The target was an HTH marR-type domain-containing protein from Gammaproteobacteria.

Target sequence: MNSHSEHVLALLERLSRVINNDAGLSELKPAQWEALRFLSQANRFSKTPSSLTAYLGITKGTVSQTLNALERKGLIYKKKDVGDRRSVFLLLTEKGEGILNNDPLKALLGAIEQLSNSQLNALSGTLELVLTSALEQRAGAPFGVCNSCKYFRKNVADGAPHRCALLQVPLSSTESDLICREHSN

Starting minibinder sequence: MLTEEEIDAIAKKYGFKRVNEPFDEGGFPVVASFISPSGRRAVEVIKRGNNLVVDIWKRGPDSKEWVPAPYRERNPTPKQLEYIFRYAR

Backbone model:
């Protein structure tokens, strides 16, 4: 057994404990925080109950229960196209965005932000490899940042939006930094 | 950062009319809202913290419900705002 691999696993377990300990003192349940974080990081066409289910790798019932609780607390709202019951969009309210300022993971994010760009790229790439391997045995799905997707079409014209070749839609520079359910390498 | 006056000028250039009806139900302060000439598209500028966020909303000809379009920009430049209004038209 590789001692470096065992050390990495131990580090991941300790980081998970840091995350969970902070969640135990917070105003929301862990799944509720996870849903709010997802909705803050996902592009607009990934803000759906099915995308959240795939992201978290948990049951549809658990996701529905989480979303209902968030809606009752006034932290999210739903938009549904008339005549298209499959088109449910999940949107943060101002209160929902405000509560993310109290996210117990802020301290950990601050520690991550102290890393150099080289360290951040190496860390995220390595974690993505491990996560992808772990997800092959589960119901979850990988997500990816839009601007690294094979369907991303960069526009070099000043002020012009980028494009998603899969969905045939414009992508703002802001949205190209968000995660996407349909991401492909 | 674009001023309300600059936003109004660009909206008018593309035939949008300012309205007082909010489209985003999230409770964010609305800086300005506009409806396209067809009445089936809207552009709304909201304040999210210290940022201006510009959203596009759409509805079908027989629908009362405004739904988000999959395009949003944070702190657009004037040129980016022109593209938004042109796209939404």

All structures and binding effects described here came from computational prediction, not from laboratory experiments.

Trial 1 made the replacements D24→N/E25→L in a binder loop, and the modelled interface improved. D24 had hydrogen-bonded to target Y77, whereas N24 only grazed it. E25 had rested against Y77 and formed a salt bridge with target K79; L25 lay against both and hydrogen-bonded to Y77 through its backbone. Nearby, binder W57 gained contact with target K79 and L91. Leucine may have suited the aromatic ring and the lysine's nonpolar stem, although neither replacement was tested alone. This design became the template, the best so far and the basis for further changes.

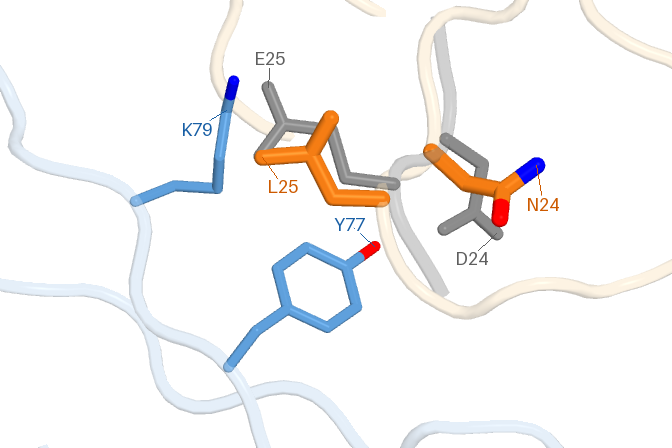
D24→N/E25→L beside target Y77 and K79, with old side chains gray, new ones orange and target residues blue. The close-ups each come from a single predicted structure, whose polar contacts are dashed; a bond that most other predictions lack is treated as absent in the text.

Trial 2 introduced V67→T/R72→E, which left predicted binding about the same. In the binder's loop, V67 had touched target D81 and F89; threonine instead met V82 and hydrogen-bonded to the backbone of K80. In the binder's fourth strand, glutamate removed a positive charge close to target R44 and kept the backbone hydrogen bonds to S172 and E175. Any electrostatic relief may have been offset by lost nonpolar contact. The template was retained.

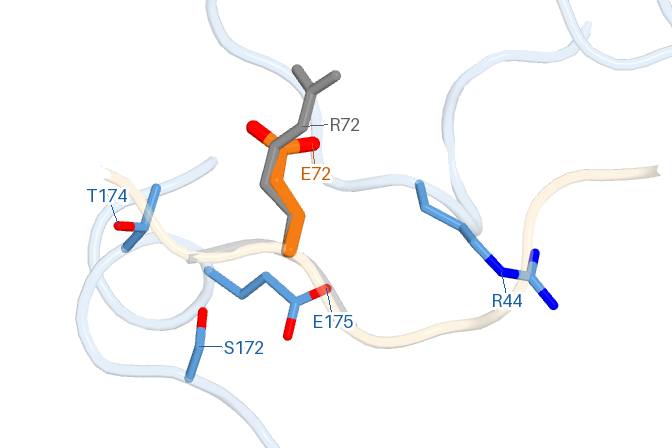
R72→E with target R44, S172, T174 and E175.

With N24→M/G26→Q in trial 3, the design was far less likely to bind, by the model. No reliable binding arrangement emerged. Binder N24 had contributed little contact, but G26 had made a backbone-to-backbone hydrogen bond with target E94. Glycine permits tight approaches and unusual backbone angles, which glutamine may have prevented.

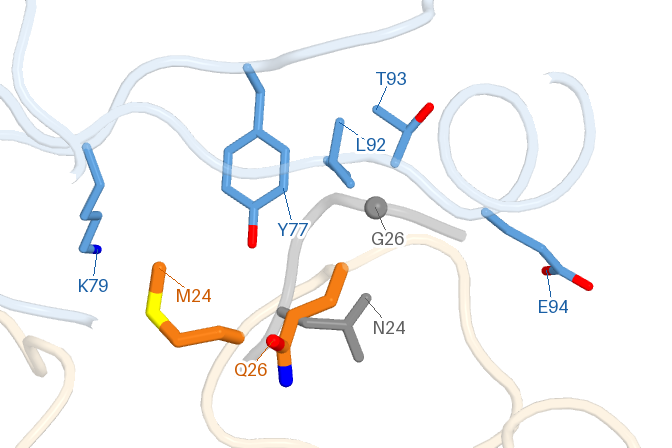
N24→M/G26→Q near target Y77, K79 and E94.

Trial 4 tested N24→G/R74→W and ranked much worse. The model could not place the binder with confidence. R74, in the fourth strand, had hydrogen-bonded through its backbone to target T174. Tryptophan could in principle do likewise, so that contact did not explain the result; its bulk, or a more flexible loop at position 24, might have been responsible.

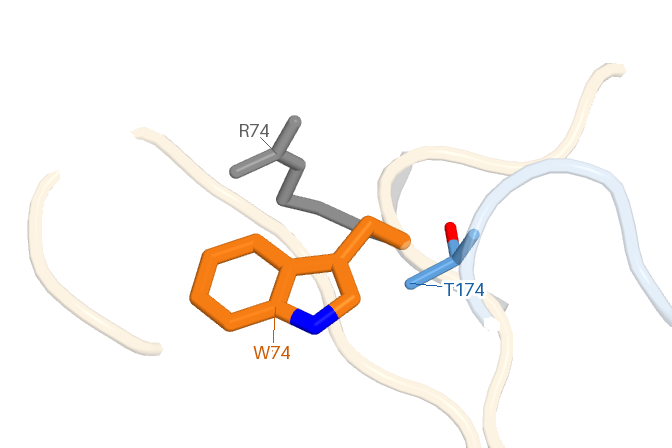
R74→W beside target T174, laid onto the earlier design's pose.

In trial 5, G26→L/W66→Y was predicted to diminish binding sharply. The position of the binder became uncertain. Its W66 had made a backbone hydrogen bond to target K79, which tyrosine could also supply, though with a smaller ring to support the loop. The repeated loss of G26 again suggested little tolerance for a side chain next to target E94.

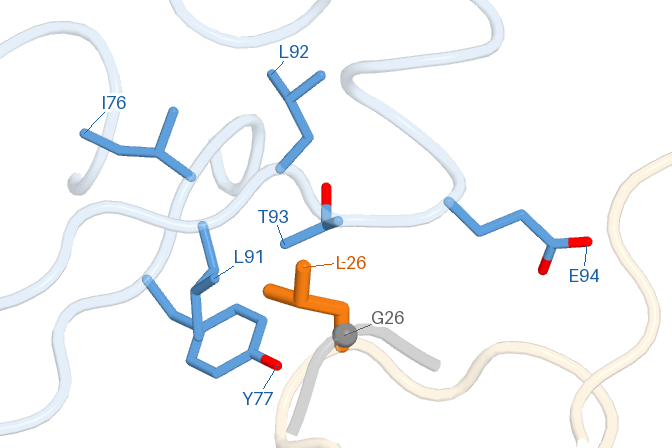
G26→L near target Y77, T93 and E94, laid onto the earlier design's pose.

Trial 6 brought in E73→F/R74→T, and the modelled interface deteriorated severely. No dependable complex was obtained. Binder E73 had hydrogen-bonded to target S172 and T174, next to the backbone bond from R74. A phenyl ring cannot accept hydrogen bonds as a carboxylate does, so it plausibly suited these hydroxyl-bearing residues poorly, though the threonine may also have mattered.

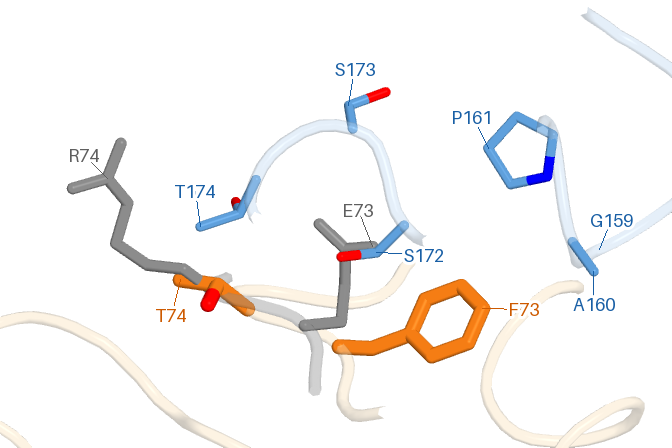
E73→F/R74→T near target S172, S173 and T174.

The pair in trial 7, F28→D/R72→E, ranked far worse. The model found no convincing way to dock it. In the template, the loop residue F28 had lain against target T93, E94 and E97. Aspartate removed that broad ring and would have brought negative charge toward the glutamates. Because R72→E had been tolerated in trial 2, F28→D was the likelier cause.

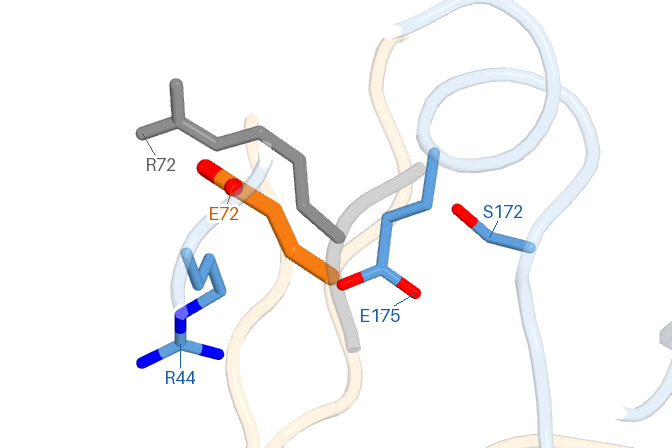
R72→E with target R44, S172 and E175.

Trial 8 combined P68→I/Y83→M, making binding much less likely, by the model. The resulting placement was too uncertain to interpret. Binder P68 had nestled against target F89 and L91, while Y83, in the second helix, had covered target P161. Both replacements remained hydrophobic, suggesting that proline's rigidity, tyrosine's flat ring or both mattered beyond nonpolar character.

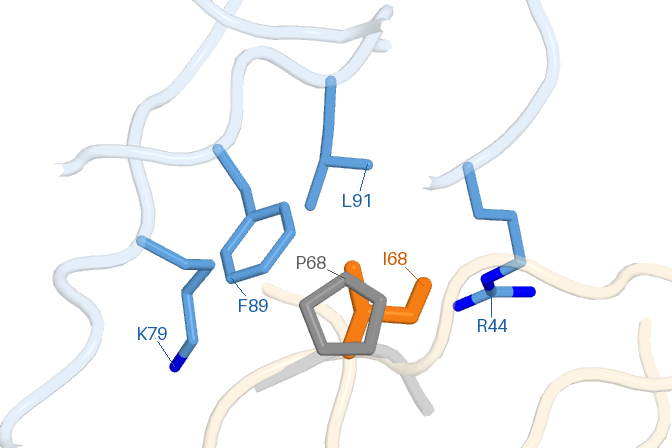
P68→I near target F89 and L91, laid onto the earlier design's pose.

For N24→T/F28→M, in trial 9, the model predicted greatly diminished binding. Again it gave no trustworthy arrangement. Methionine added no charge near target E94 and E97, so repulsion could not account for this result. A flexible chain may have been a poor substitute for the binder's F28 ring, although an effect of T24 could not be excluded.

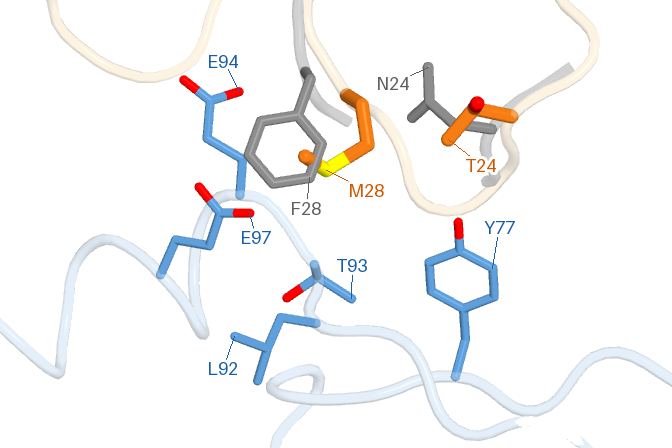
N24→T/F28→M near target Y77, T93, E94 and E97.

Trial 10 made Y71→L/R72→Q, which was predicted to boost binding. Binder L71, just before the fourth strand, kept tyrosine's contacts with target P161, P170 and S172, and added contact with L171 and a backbone hydrogen bond to E175. Binder P70 also settled against P170. Q72 preserved the backbone bonds to S172 and E175 without placing positive charge near target R44. Removing that charge had brought no net gain in trial 2, so a closer leucine fit may have contributed, but the effects were not separated. This design became the template.

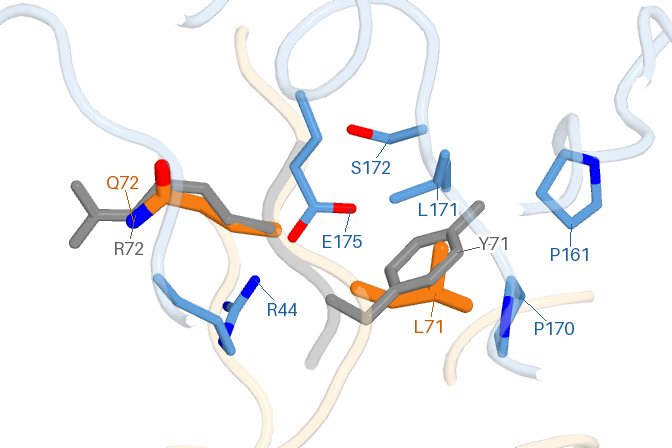
Y71→L/R72→Q with target R44, P161, P170, L171, S172 and E175.

In trial 11, F28→I/P29→I caused the modelled interface to deteriorate markedly. Binder I28 only brushed target Y77, L92 and E94, losing phenylalanine's fuller contact with T93, E94 and E97. I29 pressed against E94 more than proline had, but binder L25 lost its hold on target Y77 and K79. The branched side chains appeared to have rearranged the loop, at a cost that new contacts elsewhere did not repay.

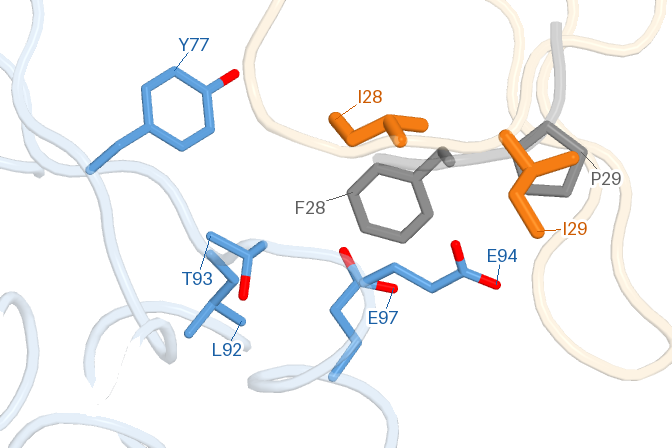
F28→I/P29→I near target Y77, L92, T93, E94 and E97.

Trial 12, E73→R/Y83→L, ranked far below the template. The binder could not be positioned reliably. Its E73 had hydrogen-bonded to both the backbone and the side chain of target T174, and arginine, a longer hydrogen-bond donor, was unlikely to reproduce that arrangement. Leucine also removed the binder's aromatic cover from target P161, so either change could have been costly.

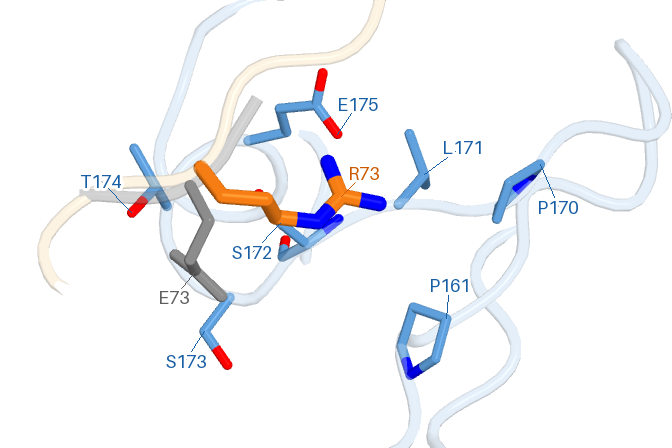
E73→R near target S172, S173 and T174, laid onto the earlier design's pose.

After E65→R/Q72→D in trial 13, the design was much less likely to bind, by the model. No credible complex remained to inspect. The binder's loop residue E65 had lain against target K79 and K80 and hydrogen-bonded to the K80 backbone; arginine would have put positive charge beside these lysines. Negative charge at binder position 72 had been tolerated earlier, but aspartate is shorter and favors strands less, which might have disturbed the backbone bonds.

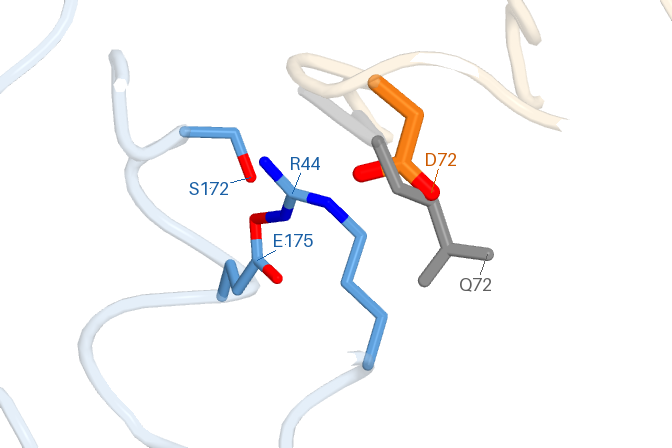
Q72→D with target R44, S172 and E175.

Trial 14 tested F28→W/Q72→E and ranked about level with the template. Binder W28 kept the contacts with target T93, E94 and E97 and added a hydrogen bond to the L92 backbone, consistent with a preference for an aromatic ring. Binder E72 and D55 both formed salt bridges with target R44, while L71 lost contact with target P161. The extra polar interactions brought no net predicted gain, and the template stayed unchanged.

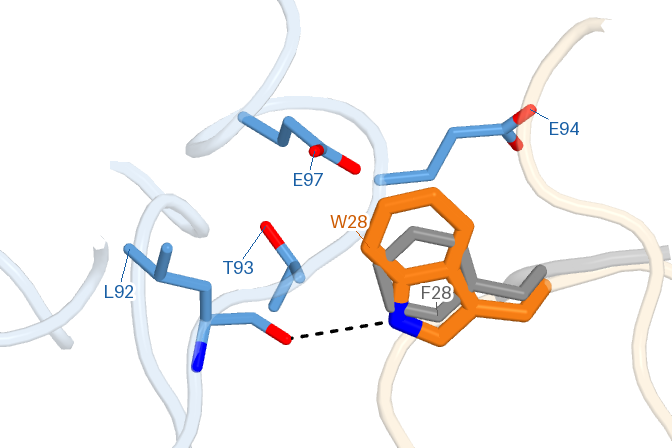
F28→W with target L92, T93, E94 and E97.

With G26→V/P68→F in trial 15, the modelled interface deteriorated greatly. Binder V26 made a backbone hydrogen bond to target Y77 instead of E94, and L25 lost its packing against Y77 and K79. F68 kept proline's contact with target L91 but touched R44 instead of F89, while binder W57 lost L91. Added bulk at either position may have displaced the loops.

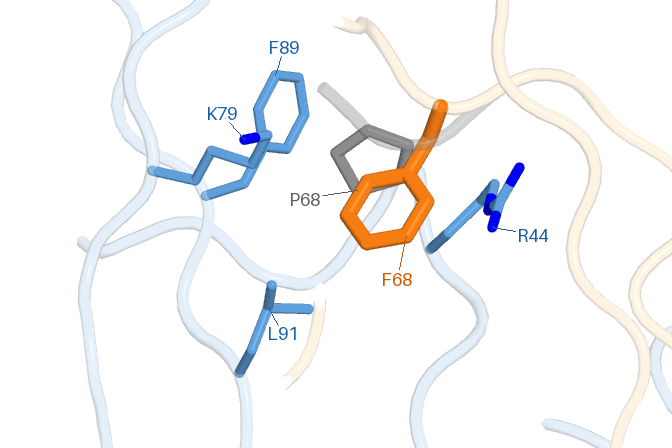
P68→F near target R44, K79, F89 and L91.

In trial 16, F28→D/E73→Q was predicted to diminish binding heavily. The model settled on no reliable placement. Aspartate again replaced the binder's ring beside target E94 and E97, echoing trial 7. Glutamine resembled E73 in size but lacked its charge, and may also have weakened the hydrogen bonds to target T174.

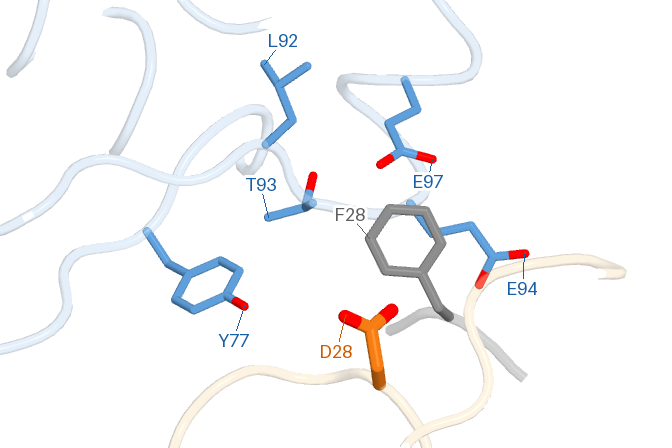
F28→D near target T93, E94 and E97.

The best design overall was that of trial 10, carrying D24→N/E25→L/Y71→L/R72→Q. It ranked far better than the starting design, and its interface was predicted with confidence.

Final sequence: MLTEEEIDAIAKKYGFKRVNEPFNLGGFPVVASFISPSGRRAVEVIKRGNNLVVDIWKRGPDSKEWVPAPLQERNPTPKQLEYIFRYAR

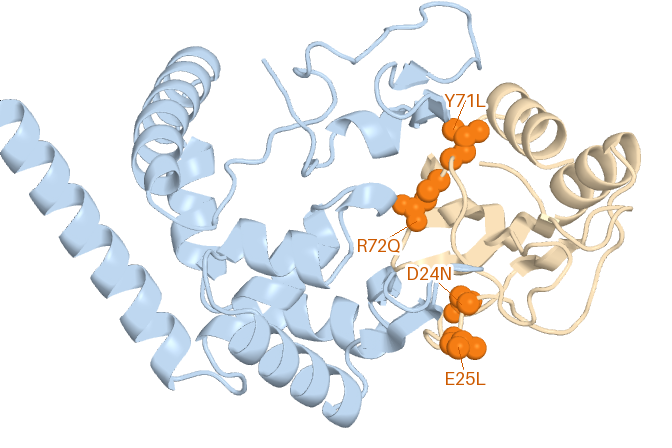
The whole final complex, with the target pale blue, the binder pale orange and side chains that differ from the start shown as orange spheres.

For this target, the predictions favored nonpolar packing combined with backbone hydrogen bonds, though paired replacements left each individual preference an inference. Around target Y77, K79 and E94, they favored leucine at binder position 25, glycine at 26 and an aromatic ring at 28. Target K79, K80, F89 and L91 were best served by retaining binder W57, E65, W66, V67 and P68. Along target P161 and V169 to E175, the preferred binder had leucine at 71, glutamine or glutamate at 72, glutamate at 73, arginine at 74 and tyrosine at 83. The predictions argued against adding a side chain at binder position 26, losing the ring at 28 or 83, replacing P68 or E73, and placing like charges beside the target's glutamates or lysines.